# Reading an antibody interface with a flavin reductase

The starting design is an antibody Fv modelled against a flavin reductase from Micromonosporaceae.

Target: MIGPQERWYRHMRRLAQRRYPTGRHLPAYSYSCQTCRDPWPCAPARLALLIGFRGDRVGLMMYLAVHLTRALRAMPDTHPALIAGQILYWVPRRRQ

Starting design: VH: QVQLVQSGAEVKKPGASVKVSCKASGYTFTVSTIHWVRQAPGQGLEWMGYISAFSGFTKYHQNFKDRVTMTRDTSISTAYMELSRLRSDDTAVYYCARAPIMDSTFNFMDYWGQGTTVTVSS VL: DIVMSQSPSSLSASVGDRVTITCKSSQSIYYSEIGKDALAWYQQKPGKSPKLLIYWASTRASGVPDRFSGSGSGTDFTLTISSLQPEDFATYYCQQAADGNTFGQGTKLEIK

Computed backbone of the complex, before any changes:
């Protein structure tokens, strides 16, 4: 009934109930969100990505890998492990 | 400005196939899904399926699953829908519509093509 | 498939009237990943493509006038036009996106 990914979605839903500015939650060059200024992907962006790529985990990971490359260039003074955590490793493990 | 431009009207015989194109402009094509929806004369809207413009992942409605193929070519920002083994009741206007992944309207069809009339006559 | 039932099928009204169109789903369309109901409303004028009006049950799309509002939850949803304008005479469709996509049959709004 409720699996690990469903529990994670419920947690993200609670965070999304936090008031976020209206608009598109896209990355700025600095990899902060253009709209809410949280590190990108922000909570609304993460939910949009999970829904938009539902059933297509490989597609989601490929999309985020493109952004990881850009984020590494944008944040040269940040340890790469922290950048990978921000961009890629937030994705729930195994749902398919 | 976001725009979806579809290929022109088609007249087909029963048993043939049709392939409709949908060229996107004014946004980053790969951060969207492209839905296909048809409307028979005087009837409502019928969802056929979608394709991820990024990955090529598809999901088809069960009524079309064995006859429809959706593809895309990211180099020209174009999605395609091919329907095979056409019948007279496939006569309809076929629309493409985008659902952006990273827009406030994600999961819903916010921009639509102009429609492509496909007529299947015996 | 989740079936979407609209009522009425057609409706005659005058400019300035308040109009209510309902949409009922055969099961809950609450999308737990988002915490919202996966419902949209579209407007279609003759010979034209549909236009998104409302998404996530109650959020107006960009450029949609304030007279359009959406409400409801679970299985019962309502589109309200608070003061009809001449350009509002069209066919309206609801659509669920919780499990696949399904449209209602449409509600044709005509000049009285």
């Amino acid at each position: 009934m409720i699996g690990p990914q469903e529990r994670w979605y419920r947690h993200m839903r609670r965070l999304a109930q936090r008031r976020y500015p209206t608009g598109r939650h896209l990355p700025a060059y600095s990899y902060s969100c253009q709209t809410c200024r949280d590190p990108w992907p922000c909570a609304p962006a993460r939910l949009a990505l999970l829904i938009g790529f539902r059933g297509d985990r490989v597609g989601l990971m490929m999309y985020l890998a493109v952004h990881l490359t850009r984020a590494l260039r944008a944040m040269p003074d940040t340890h790469p492990a922290l950048i990978a955590g921000q961009i890629l490793y937030w994705v729930p493990r195994r749902r398919q | 400005q976001v725009q979806l431009v579809q290929s022109g009207a088609e007249v087909k015989k029963p048993g043939a196939s049709v392939k409709v194109s949908c060229k996107a402009s004014g946004y980053t094509f790969t951060v969207s899904t492209i839905h296909w929806v048809r409307q028979a004369p005087g009837q409502g809207l019928e969802w056929m399926g979608y394709i991820s413009a990024f990955s090529g992942f598809t999901k088809y409605h069960q009524n079309f699953k064995d006859r429809v193929t959706m593809t895309r070519d990211t180099s020209i920002s174009t999605a395609y829908m091919e329907l095979s083994r056409l019948r007279s009741d496939d006569t309809a206007v076929y629309y493409c519509a985008r659902a952006p992944i990273m827009d406030s309207t994600f999961n819903f069809m916010d921009y639509w093509g102009q429609g492509t009339t496909v007529t299947v006559s015996s | 498939d989740i079936v979407m039932s609209q009522s009425p099928s057609s409706l005659s009204a005058s400019v300035g009237d308040r109009v209510t169109i309902t949409c009922k789903s055969s099961q809950s369309i609450y999308y737990s990943e988002i915490g919202k109901d996966a419902l949209a409303w579209y407007q279609q004028k003759p010979g034209k493509s549909p236009k998104l009006l409302i998404y996530w049950a109650s959020t107006r799309a960009s450029g949609v006038p304030d007279r359009f509002s959406g409400s409801g939850s679970g299985t019962d949803f309502t589109l309200t036009i608070s003061s009809l304008q001449p350009e509002d005479f069209a066919t309206y469709y609801c659509q669920q996106a919780a499990d696949g996509n399904t449209f209602g049959q449409g509600t044709k709004l005509e000049i009285k």

Every structure and binding outcome here comes from computation, not experiment. Numbering runs sequentially along each chain, without an antibody scheme. Binder residues are marked heavy or light; all others are the target's.

Heavy CDR-H3 lays I101, M102 and F106 along the target helix spanning A45 to F53. In CDR-H2, heavy F54 meets target F53, M62 and Y63, while heavy S55 and F57 engage the loop around target D56. Light CDR-L1 covers target L47, I51 and R54. Each candidate is built on and compared with the incumbent, the best design so far.

## Heavy I101Y

Heavy I101 in CDR-H3 rests against target F53. Would tyrosine likely compromise the binder's hold?

Prediction: Yes, likely compromising it, so the incumbent stays. No reliable pose emerges; the larger ring may not fit where isoleucine does.

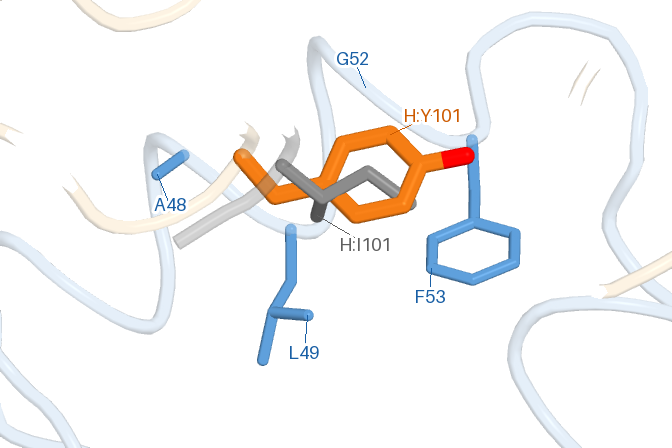
Heavy I101Y, with the old side chain gray, the new one orange, and target A48, L49, G52 and F53 blue. These views use one predicted model apiece and draw its polar contacts as dashes; the description keeps to bonds found in a majority of the models.

## Heavy F57H/light A97Y

Heavy F57 lies against target G55 and D56, while light A97 in CDR-L3 grazes target R54. What do these mutations do to binding?

Prediction: They weaken it greatly and are dropped. The candidate cannot be placed with confidence. Lost phenyl packing or crowding by tyrosine could be responsible.

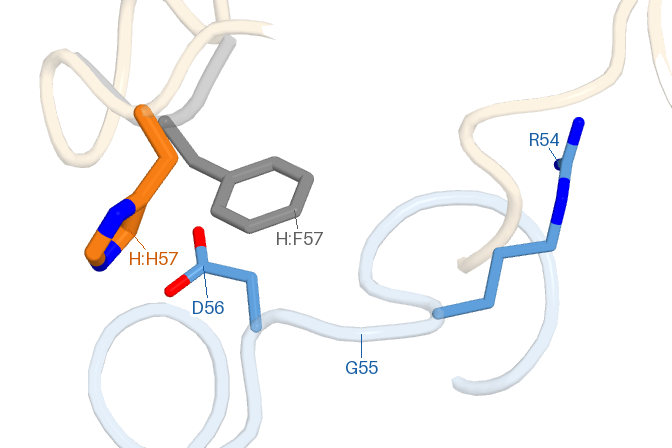
Heavy F57H, overlaid on the earlier pose, with target R54, G55 and D56.

## Light S32K

Light S32 in CDR-L1 just reaches target E6 and R13. Is binding diminished with lysine here?

Prediction: No, it is essentially undiminished, and the incumbent stays. Lysine finds no lasting contact, suggesting a peripheral position.

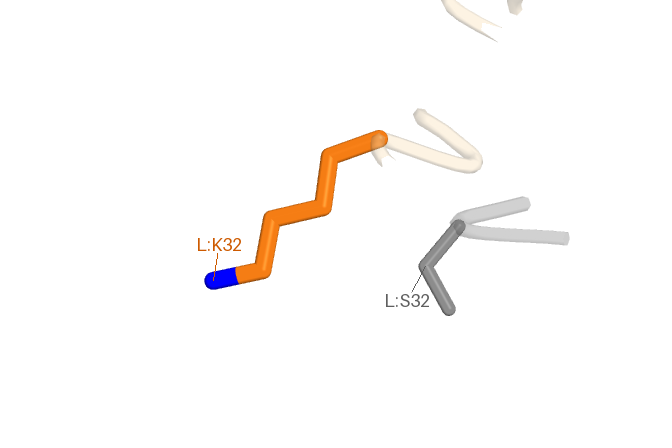
Light S32K, with the old binder overlaid on the new pose and no target residue near enough to draw.

## Light S32R

Would arginine in place of light S32, at the fringe of target E6 and R13, likely compromise the hold?

Prediction: Unlikely; the hold probably stays the same, and serine remains. Arginine forms a salt bridge with target E6 and a backbone hydrogen bond to R13. An exposed ion pair may barely repay the cost of shedding water.

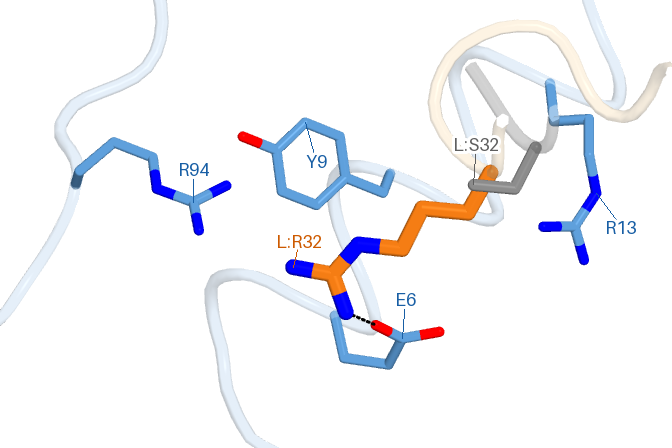
Light S32R with target E6, Y9, R13 and R94.

## Heavy F57Y/S104D

Heavy F57 covers target G55 and D56, and heavy S104 in CDR-H3 brushes target R24. What does this pair do to binding?

Prediction: Nothing notable; binding holds steady, and neither mutation is kept. Tyrosine preserves the ring's contacts. Aspartate only skims target G23, forming no salt bridge with R24.

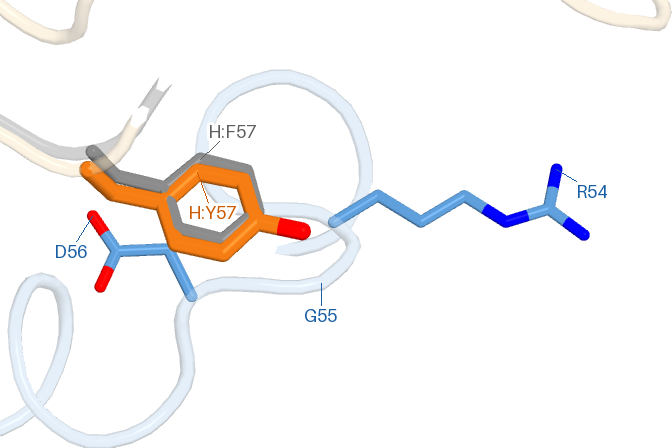
Heavy F57Y with target R54, G55 and D56.

## Heavy T33Q/P100D

Heavy T33 in CDR-H1 scarcely reaches target G52, and heavy P100 in CDR-H3 has no stable contact. Is binding diminished in this candidate?

Prediction: No; it is enhanced, and both mutations enter the incumbent. The longer glutamine hydrogen-bonds to the backbone of target G52, and aspartate forms a salt bridge with R24. Heavy S104 gains contacts with target T22 and G23, although heavy R98 now lies near the like-charged target R24. The new bonds plausibly outweigh that repulsion, but neither mutation can be credited alone.

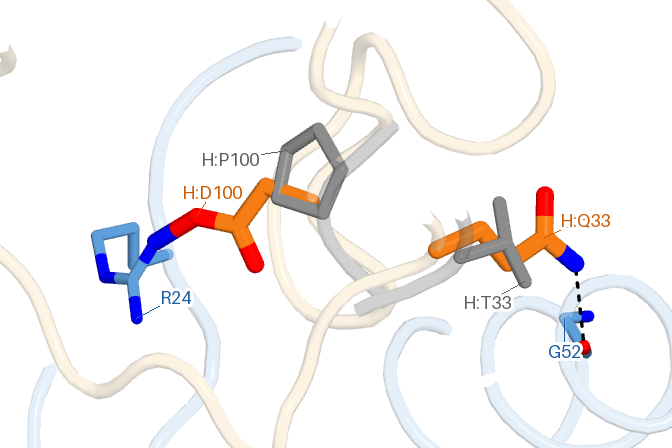
Heavy T33Q/P100D with target R24 and G52.

## Light I34Q/G35E

In CDR-L1, light I34 sits on target L47 and I51, and light G35 grazes target R13. Would these mutations likely compromise the hold?

Prediction: Yes, likely severely, so both are dropped. No dependable pose results. A polar amide may suit the hydrophobic patch poorly, or the loop may need glycine's flexibility.

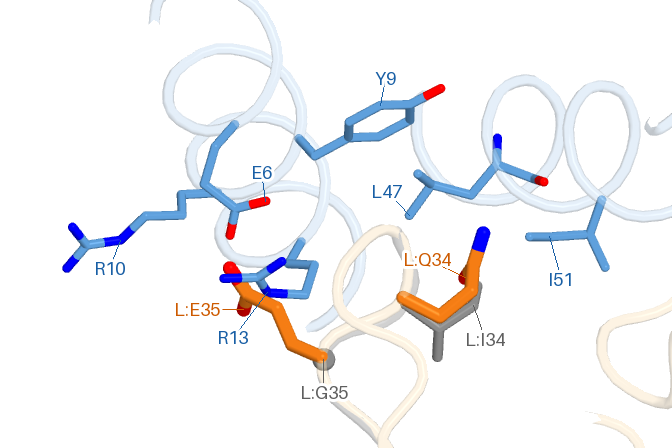
Light I34Q/G35E, overlaid on the earlier pose, with target residues including R13, L47 and I51.

## Heavy S52H/F106L

Heavy S52 in CDR-H2 lightly contacts target F53 and D56, while heavy F106 presses on target A48 and I51. What do these mutations do to binding?

Prediction: They strengthen it, and both are carried forward. Histidine packs against target F53, and leucine keeps the contacts with A48 and I51, though heavy N107 loses its hydrogen bond to target R54. A better fit along the helix, from either mutation or both, may explain the gain.

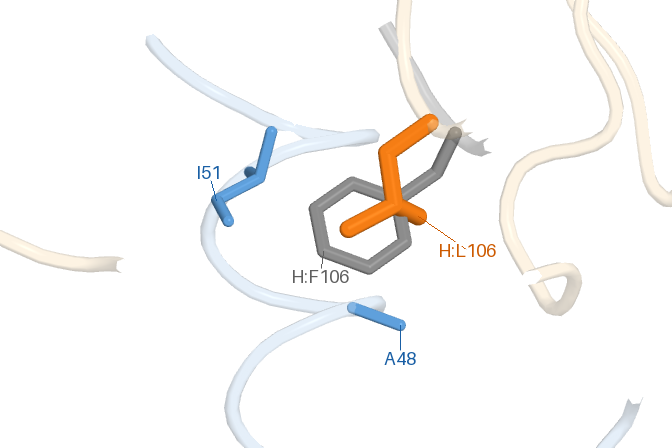
Heavy F106L with target A48 and I51.

## Light I34R

In this incumbent, light I34 leans on target I51. Is binding diminished with arginine?

Prediction: Yes, diminished, so isoleucine stays. Arginine still meets target I51, while heavy F54 shifts from target F53 to V66. A charged side chain probably suits the nonpolar surface around target I51 less well.

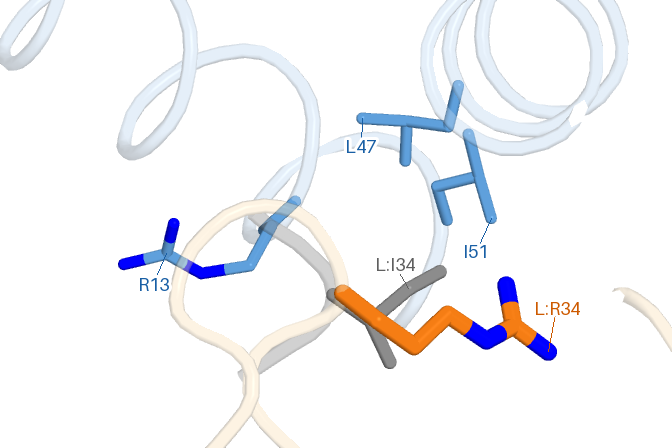
Light I34R with target R13, L47 and I51.

## Heavy Y50E/light S32D

Heavy Y50 in CDR-H2 brushes target R54, and light S32 now makes a backbone hydrogen bond to target R13. Would two acidic replacements likely compromise the hold?

Prediction: Yes, likely loosening it; neither is kept. Glutamate finds no steady partner, aspartate retains the backbone bond, and heavy K59 gains a hydrogen bond to the backbone of target R54. Adding charges without salt bridges may be the cost.

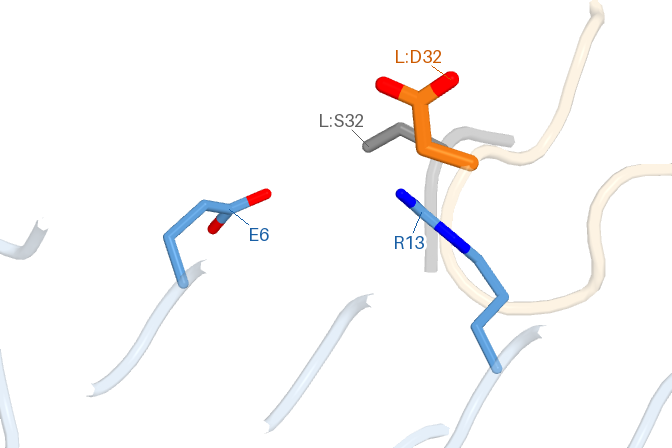
Light S32D with target E6 and R13.

## Heavy S55K/light G35Q

Heavy S55 hydrogen-bonds to target D56, and light G35 just reaches target R13. What does this pair do to binding?

Prediction: It weakens binding sharply and is dropped. No trustworthy pose is found. Although lysine could in principle pair with target D56, either position may lack room for a long side chain.

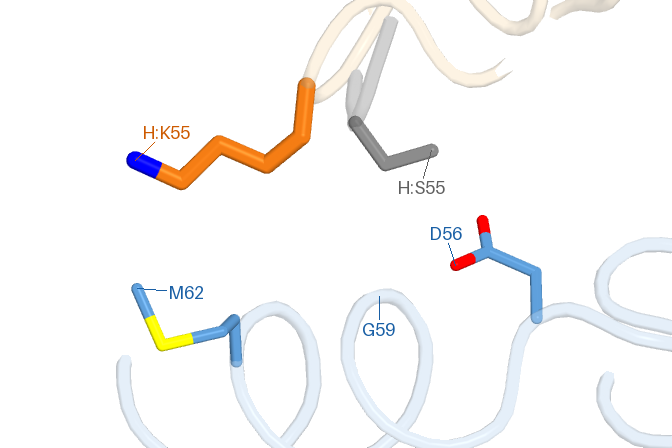
Heavy S55K, overlaid on the earlier pose, with target D56, G59 and M62.

## Heavy D100S/light Y55E

Heavy D100 forms the salt bridge with target R24; light Y55, in the framework, has no persistent target contact. Is binding diminished in this candidate?

Prediction: Yes, diminished, and the incumbent stands. Neither new residue contacts the target steadily. The lost salt bridge is the simplest explanation, although the framework mutation could act indirectly.

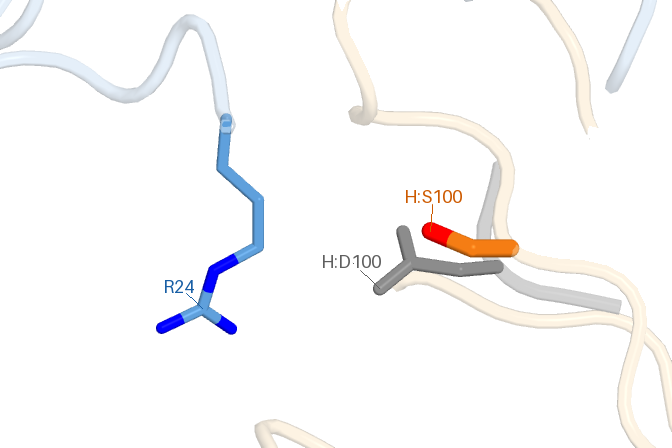
Heavy D100S with target R24.

## Heavy H52R/M102L

Heavy H52 meets target F53, and heavy M102 nestles among target L26, W40, A45 and L49. Would these mutations likely compromise the hold?

Prediction: Yes, likely by a wide margin; both are dropped. Arginine lies against target F53 and R54 and hydrogen-bonds to the backbones of G52 and R54. Leucine keeps target L26 and L49 but loses W40 and A45. The branched leucine may underfill this pocket, or arginine may be costly to bury despite its bonds.

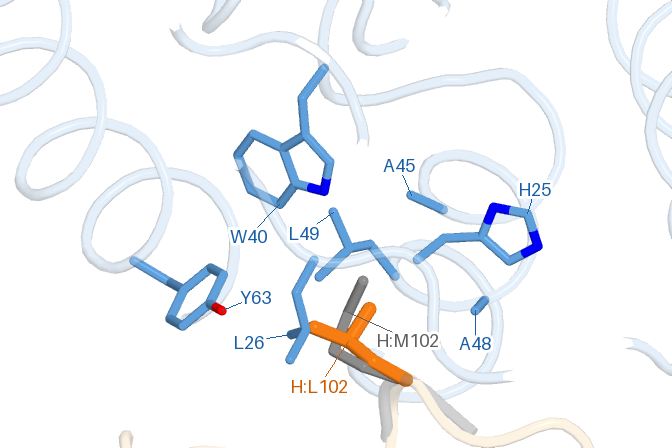
Heavy M102L with target residues including L26, W40, A45 and L49.

## Heavy V31L

Heavy V31 in CDR-H1 now only skims target R24 and Y63. What does leucine do to binding?

Prediction: It strengthens binding and joins the incumbent. Leucine settles against target Y63, its extra carbon probably supplying the reach for closer hydrophobic contact.

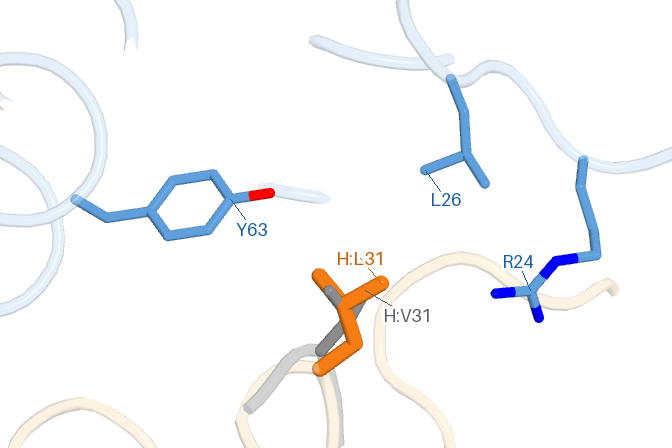
Heavy V31L with target R24, L26 and Y63.

## Heavy S55N

Heavy S55 in CDR-H2 hydrogen-bonds to target D56. Is binding diminished with asparagine?

Prediction: Yes, greatly diminished, so serine stays. Asparagine also bonds to target D56, so the contacts do not explain the loss. This spot may favor a very small residue, which would also fit the lysine candidate.

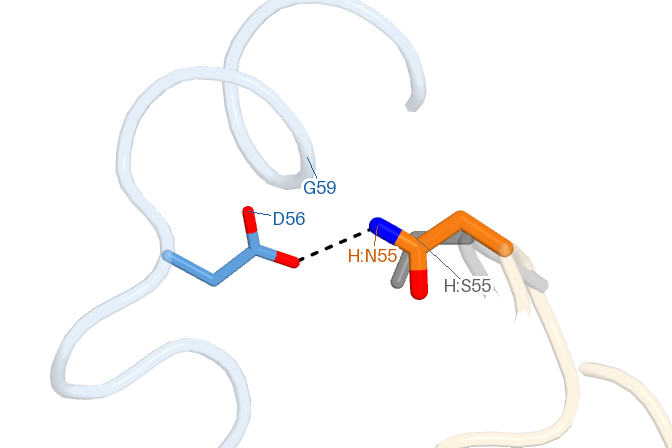
Heavy S55N with target D56 and G59.

## Heavy Q33F/light I34V

Heavy Q33 hydrogen-bonds to the backbone of target G52, and light I34 now contacts target Y20, L47 and I51. Would this pair likely compromise the hold?

Prediction: Yes, likely severely, and neither is kept. Phenylalanine rests on target G52 without the hydrogen bond. Valine keeps target I51 and gains a backbone hydrogen bond to Q17, but loses Y20 and L47. Both the missing bond and the reduced packing could matter.

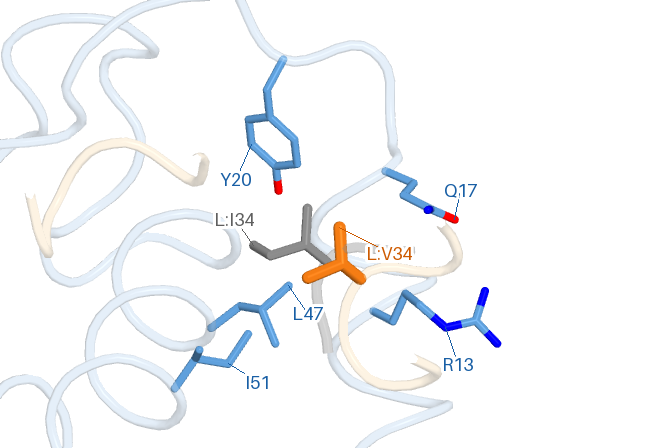
Light I34V with target R13, Q17, Y20, L47 and I51.

## What this target wants

The best design carries heavy V31L/T33Q/S52H/P100D/F106L and an unchanged light chain. It is predicted to bind far better than the start, with moderate confidence in the modelled interface.

Final design: VH: QVQLVQSGAEVKKPGASVKVSCKASGYTFTLSQIHWVRQAPGQGLEWMGYIHAFSGFTKYHQNFKDRVTMTRDTSISTAYMELSRLRSDDTAVYYCARADIMDSTLNFMDYWGQGTTVTVSS VL: DIVMSQSPSSLSASVGDRVTITCKSSQSIYYSEIGKDALAWYQQKPGKSPKLLIYWASTRASGVPDRFSGSGSGTDFTLTISSLQPEDFATYYCQQAADGNTFGQGTKLEIK

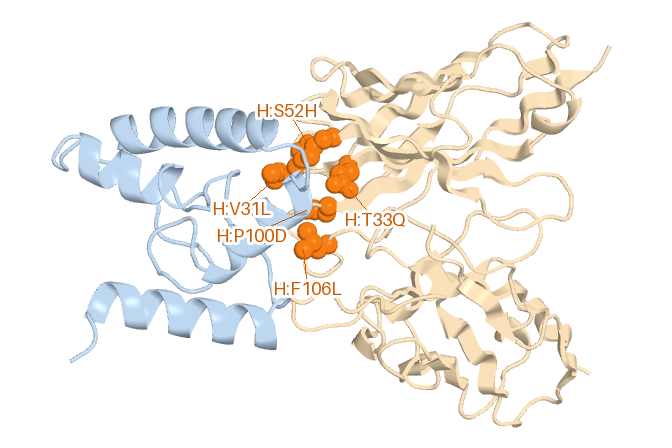
The final complex, with the target pale blue, the binder pale orange and side chains that differ from the start as orange spheres.

The predictions favor fitted hydrophobic side chains along the target's helices: heavy I101 on target G52 and F53, heavy M102 among target L26, A45 and L49, heavy L106 and light I34 around target Y20 and I51, and heavy L31 and F54 on target Y63. Heavy H52 adds a ring against target F53, and heavy position 57 appears to accept phenylalanine or tyrosine.

Around this core, they favor polar groups with definite partners: heavy Q33 for the backbone of target G52, heavy D100 for target R24, and the small heavy S55 for target D56. Light Y31 and A98 hydrogen-bond to target R54. Support for heavy positions 33, 52, 57, 100, 102 and 106 comes only from paired mutations.

The predictions disfavor tyrosine at heavy 101, arginine at light 34 and larger residues at heavy 55. Less certainly, they argue against replacing light G35 or adding unpaired acidic groups. A positive charge at light 32 brings no predicted benefit, even with a salt bridge.